# Fitting a minibinder to a MarR-type protein

The target is an HTH MarR-type domain-containing protein from Actinomycetota, possibly just one domain of it.

Target sequence: MPESGSSVPASVQVWRALQRVYVDLRPELDAQLRRGYGMPASWYDMLVELAGTPRLRMSDLGATMVLSRTRVSRLVTELEARGLVTRETNPADGRSAYVAITVAGRQRLHEATPRHHAVVDQHFAGLGADELGALATALHKVLAEDNP

Starting binder: MRRRRRLKLFAVTYVFKYGDTPPVEFVSYIRKSSEDEILEIVEEIKKNAGNAEFYIKSIEEFR

Predicted complex (target, then binder):
Amino acid sequence: MPESGSSVPASVQVWRALQRVYVDLRPELDAQLRRGYGMPASWYDMLVELAGTPRLRMSDLGATMVLSRTRVSRLVTELEARGLVTRETNPADGRSAYVAITVAGRQRLHEATPRHHAVVDQHFAGLGADELGALATALHKVLAEDNP
Amino acid sequence: MRRRRRLKLFAVTYVFKYGDTPPVEFVSYIRKSSEDEILEIVEEIKKNAGNAEFYIKSIEEFR
């Protein structure tokens, strides 16, 4: 089928392209972080989510990372075993209530972030600064909640 | 029909620095009702930063 925008809205085309970018970029991030730091990309992602807050509920982590409760729990257990996060279990709430990044976790995030950024930069190297800026601006408009 | 409180989107750029190492920046996209909530969060994080300097470089609100 020749490429045509007339029957498929541009917004849908953008969405499909973003999905492809994510699918292509994520394995490269995983390979590079494992090689350089022994760190799966999923660990990096969870540490980033936790770094900007004192703690998060397990359910909030699942929602933000789009992961099942079981997968979030497994990741937290792996990171906790390495001292990168801690969890506070609430007996009244059952399994666990909160997860927090540790000082060691912040240090590992600091160490890995330059490599993470370099991989992302290389992936987008075909875009000039003006194109990246325009893309960021457009995406920020979509992310803004003031769309009634 | 009315909504009392709306979350706003913020892009928050954080800086981590350990001693003489180069500072490292990262950005988080956060939905909060006000910038004050973000500032309170950062103050709590600073208490747990250990030997690191942790601070906000910028908070940008989007409409």

The 63-residue binder meets the target with three strands, a helix and a loop. Its F16, Y18 and V24 gather around H110 on a target helix, while its I41, E44 and I45 cover the target loop from G52 to R55. Near the target's C-terminus, the binder's L9, Y29, R31 and F62 settle around H140 and L143.

The structures and binding effects here may be plausible, but all are computed and none is measured. Each variant is compared with the parent, the best design so far, and its mutations carry forward only if it takes that place.

## The sheet's margins and the binder helix

The variant with E25R and R63H comes out lower in predicted affinity. Before and after, binder position 25 only grazes target T113 and H117, and position 63 grazes target A144. Elsewhere, binder F16 trades target L109 for R106, and binder R31 gains a salt bridge to target D146. These shifts don't clearly explain the decline.

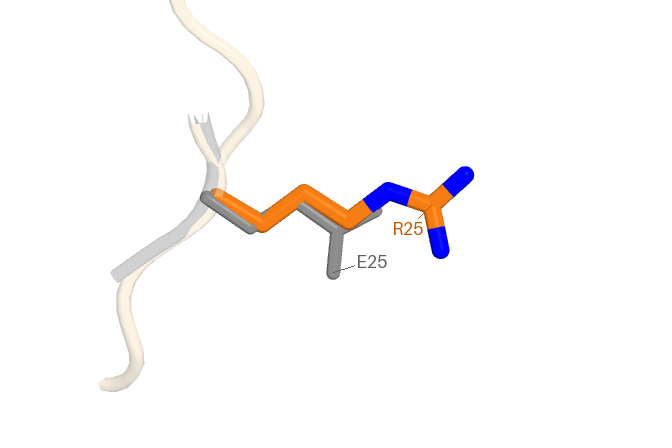
E25R, with the old side chain in gray and the new in orange; target residues, blue in the close-ups, are too distant to appear here. Throughout, dashed lines are the polar contacts of just the one model drawn; the text goes by what most predictions agree on, which may be fewer bonds.

Under I45W and G50F, predicted affinity goes down sharply. Binder I45 lies against target G52, T53 and P54, but tryptophan leaves that loop for A51 and R106, hydrogen bonding to the A51 backbone. The new F50 reaches target V103. The added bulk may unseat the binder, whose E44 loses its salt bridge to target R55 and whose Y18 loses a hydrogen bond to target Q107.

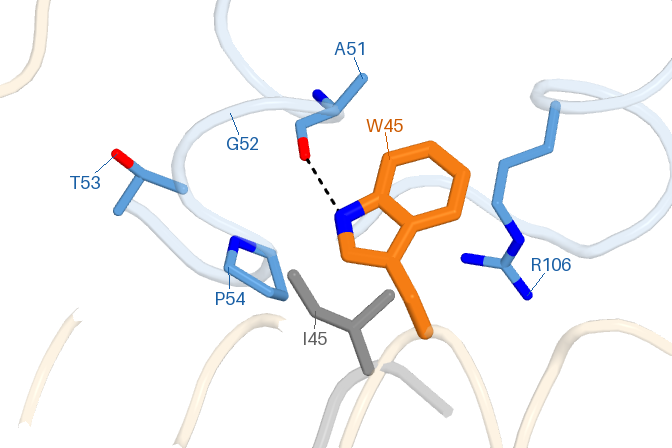
I45W beside target A51, G52, T53, P54 and R106.

With E44A and F62M applied, modelled binding is greatly reduced. Alanine at binder position 44 still touches target P54 but cannot pair with R55. Methionine at 62 keeps target H140 and adds A144, though it lacks a flat ring to lay against the histidine. Either the missing charge or the missing ring could be responsible.

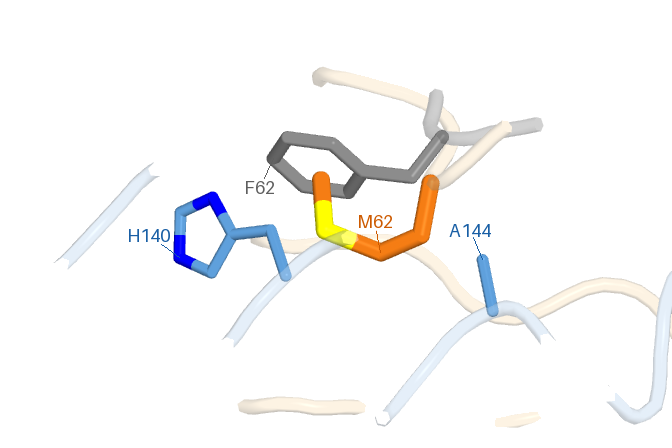
F62M with target H140 and A144.

Next come K17R and A49F, and predicted affinity worsens. Binder position 17 loses its faint contact with target H110. At 49, phenylalanine rests on target V103 and R106, where alanine only brushed V103. Binder Y18 again loses its bond to the target Q107 backbone, so a rigid ring at 49 may disturb its neighbors.

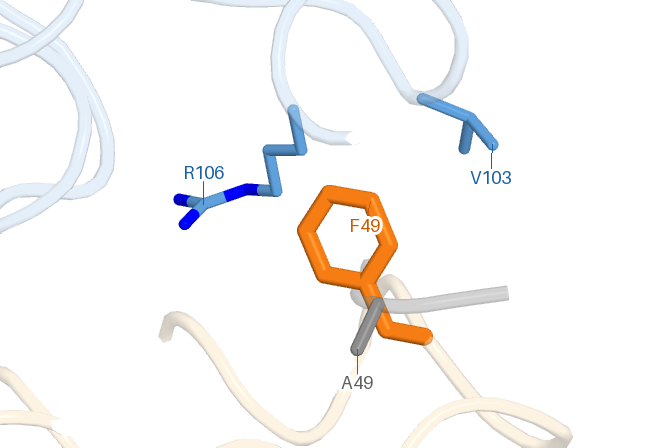
A49F with target V103 and R106.

The predicted effect of S28N and I45V is favorable, and this variant becomes the parent. Binder S28 hardly reaches target V48, whereas the longer asparagine sits against it and hydrogen bonds to its backbone. Valine at 45 gives up target G52 but keeps T53 and P54, and binder I41 now meets T53 too. The smaller side chain may let the helix settle closer, though the two mutations share the credit.

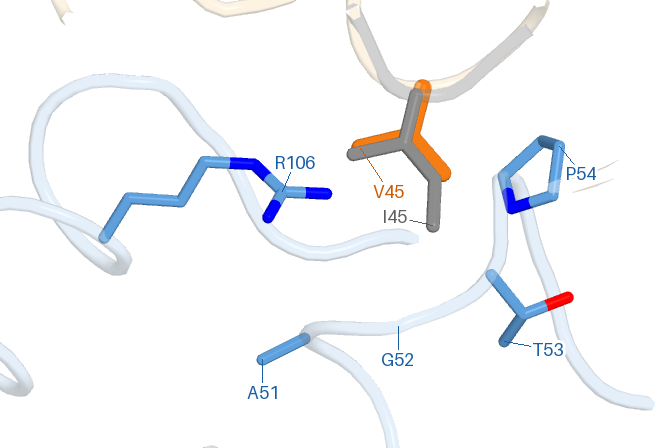
I45V among target A51, G52, T53, P54 and R106.

## Around target H110 and the neighboring helix

Y18L and N28H register a drop in predicted affinity. In this parent, binder Y18 rests on target Q107, and leucine touches both Q107 and H110. Histidine at 28 hydrogen bonds to target E49 but abandons both contacts with V48. The loss of that backbone bond, or of the aromatic surface at 18, could be the cost.

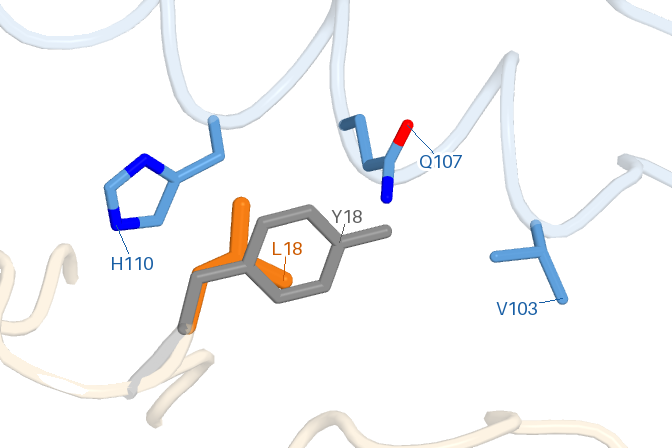
Y18L near target V103, Q107 and H110.

Under F16M and N48Q, expected affinity goes up, giving a new parent. Binder F16 leans only on target H110 here, while flexible methionine reaches R106, L109 and H110. Glutamine, one carbon longer than asparagine, takes binder position 48 from the edge of target V103 onto P54. Both plausibly fit better, and their contributions can't be separated.

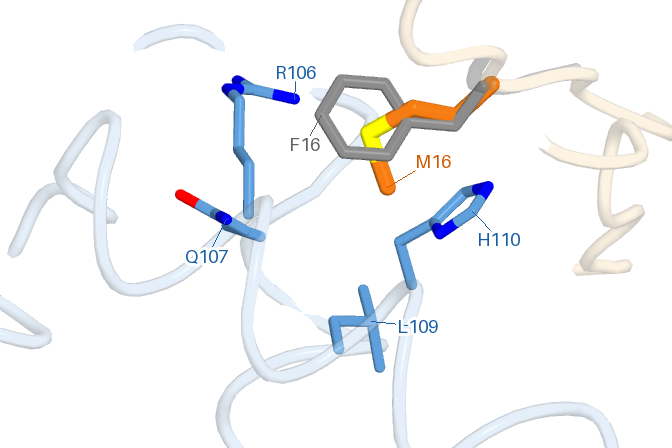
F16M with target R106, Q107, L109 and H110.

With F26M and R31F in place, predicted binding is reduced. Binder F26 spans target V48 and L109, but methionine holds only L109, and binder M16 slips off that leucine. Position 31 stays marginal, skimming target L143 with either side chain. Thinner coverage of the hydrophobic patch seems the likelier problem.

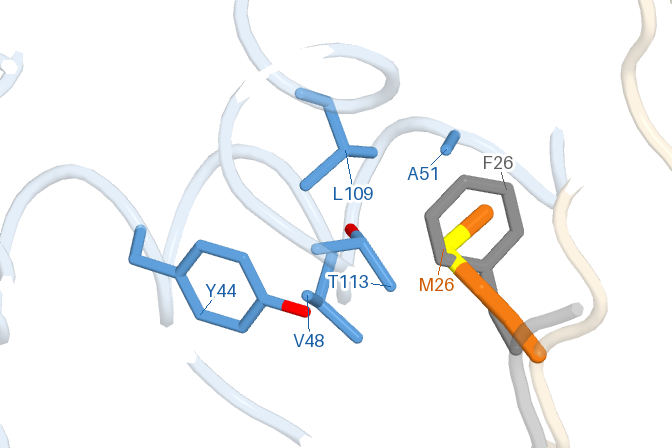
F26M among target Y44, V48, A51, L109 and T113.

The next variant carries Y14P and P23R, and its modelled affinity is much worse. Binder Y14 lies over target G52, which proline scarcely reaches, and arginine at 23 loses proline's light touch on target H110. Proline also lacks the backbone NH used in strand pairing, so it may damage the sheet, while removing P23 may loosen the loop.

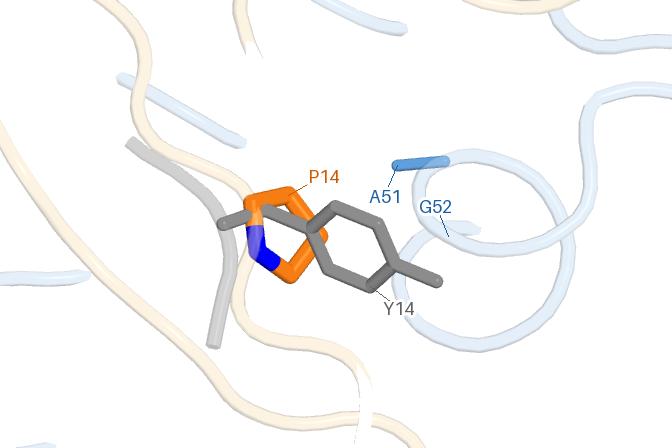
Y14P beside target A51 and G52.

The effect of Y18F and A49M on predicted binding is favorable, and both carry forward. Phenylalanine keeps binder position 18 against target R106, Q107 and H110, despite losing tyrosine's hydrogen bond to Q107. Methionine at 49 lies along target R106, which alanine only grazed, and may adapt better than the phenylalanine tried there. Binder Q48 also gains hydrogen bonds to target R106 and the P54 backbone.

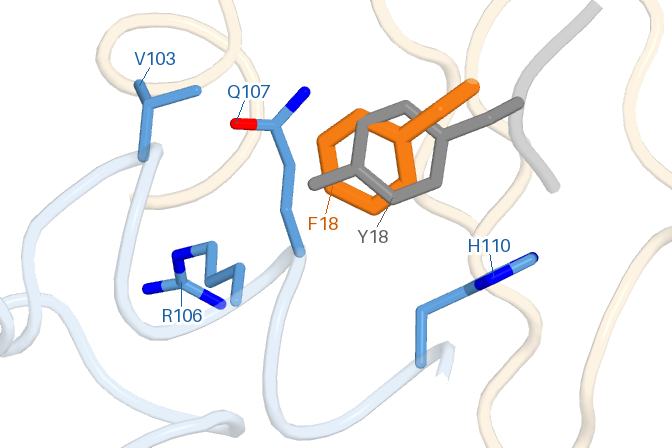
Y18F with target V103, R106, Q107 and H110.

## The target's C-terminal helix and the central patch

L7F and L9F come out about level with the parent in predicted affinity, and are not kept. Binder position 7 loses a fleeting contact with target N147, while position 9 rests on target L143 as either leucine or phenylalanine. Extra aromatic bulk at this edge seems tolerated but unrewarded.

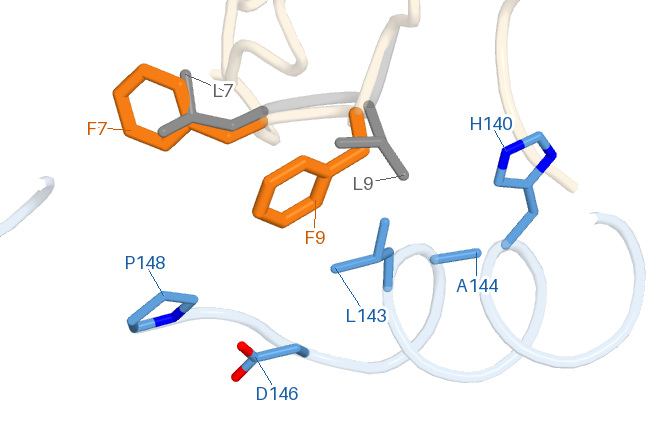
L9F and L7F near target H140, L143, A144, D146 and P148.

Under F18A and F62L, predicted affinity goes down. Alanine at binder position 18 gives up target R106 and Q107 and hardly reaches H110, and binder Q48 loses both hydrogen bonds. Leucine at 62 adds target L143 and A144 to its contact with H140. The gap at 18 is a natural suspect, although 62 also loses a ring.

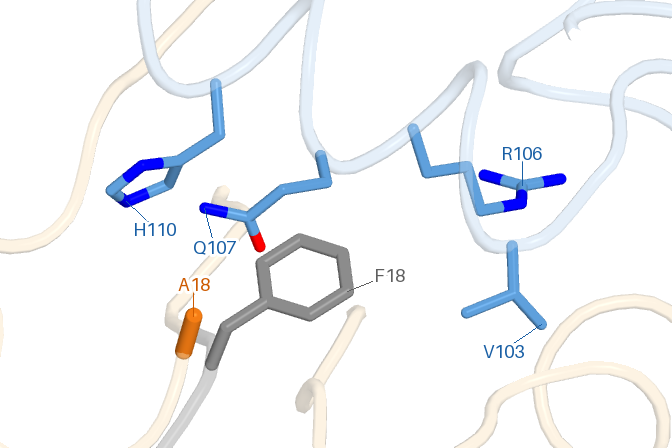
F18A with target V103, R106, Q107 and H110.

With F54S and F62T applied, binding is predicted to be much reduced. Binder F54 only skims target A51, G52 and R106, and serine loses even that. Threonine at 62 still meets target H140. Such small contact changes explain little, but two large hydrophobic side chains are gone, and F54 may support the binder's own fold.

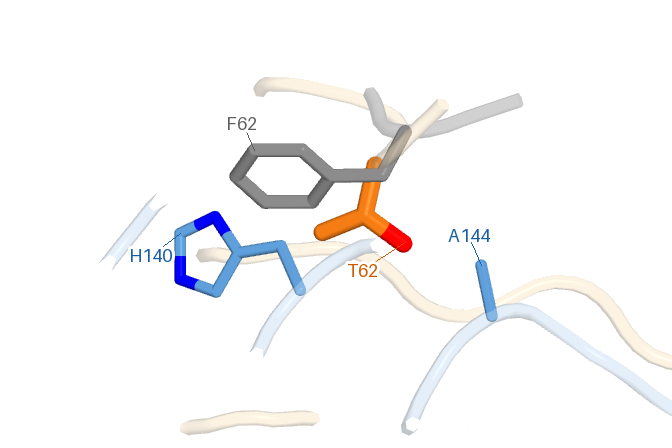
F62T with target H140 and A144.

## The binder's loop and helix

Then come T21Y and V24Q, and expected affinity worsens. Binder T21 hydrogen bonds to target H110, a bond the much larger tyrosine fails to make. Glutamine at 24 keeps valine's contacts with target H110, T113 and P114, but may be too polar for that snug spot.

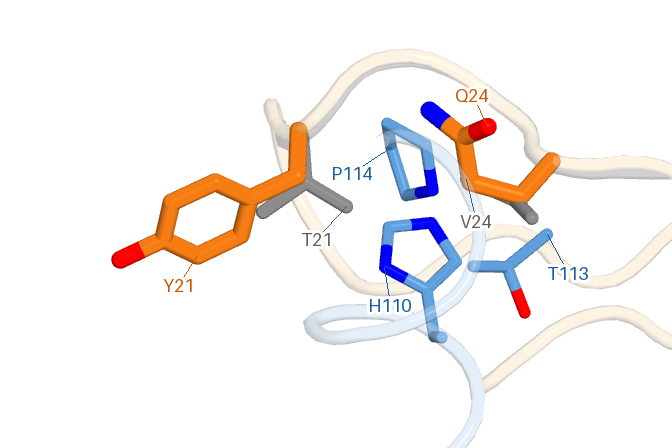
V24Q and T21Y beside target H110, T113 and P114.

The predicted effect of M16F and M49E is strongly detrimental. Phenylalanine at binder position 16 touches target L109 and H110, just as methionine does. Glutamate at 49 stays on target R106 and adds a salt bridge, yet binder Q48 loses its bonds to R106 and P54, and binder F26 leaves target V48. Glutamate may compete with Q48 for the arginine, though the returning ring at 16 could also be at fault.

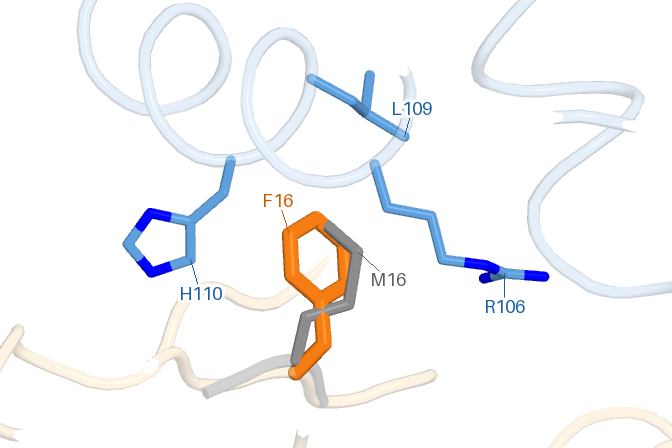
M16F with target R106, L109 and H110.

R31T and I41V leave predicted affinity about flat, so the parent stands. Threonine loses binder R31's hydrogen bonds to the backbone of target L143 and D146, while valine at 41 keeps isoleucine's contact with target T53. Those peripheral bonds may be worth little, or be offset by new contacts such as binder F26 on target L109.

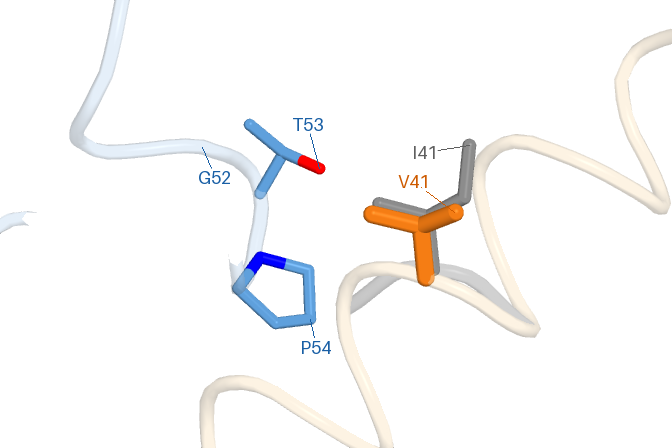
I41V beside target G52, T53 and P54.

## What this target wants

The best design carries F16M, Y18F, S28N, I45V, N48Q and A49M. It is predicted to bind far better than the start, with a confidently modelled interface.

Final binder: MRRRRRLKLFAVTYVMKFGDTPPVEFVNYIRKSSEDEILEIVEEVKKQMGNAEFYIKSIEEFR

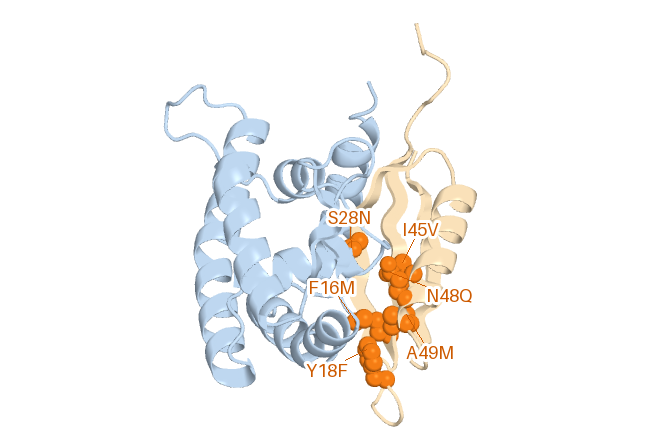
The final complex, with the target in pale blue, the binder in pale orange and the mutated side chains as orange spheres.

Since mutations came in pairs, each preference is an inference. Around target R106 to P114, the predictions favor hydrophobic binder side chains: flexible methionines at 16 and 49, an aromatic ring at 18 and valine at 24, with T21 hydrogen bonding to target H110. Along target V48 to P54, they favor the binder's Y14 and F26 rings, a compact valine at 45, and amides at 28 and 48 that can reach the target backbone.

They also favor keeping the binder's E44, F54 and F62. Every variant that replaces F62, which rests with binder Y29 on target H140, fares worse in the models. Binder positions 7, 9, 31 and 41 look more forgiving.

The predictions argue against proline in the first strand, bulky rings at 45, 49 or 50, and glutamate at 49, even when it forms a salt bridge.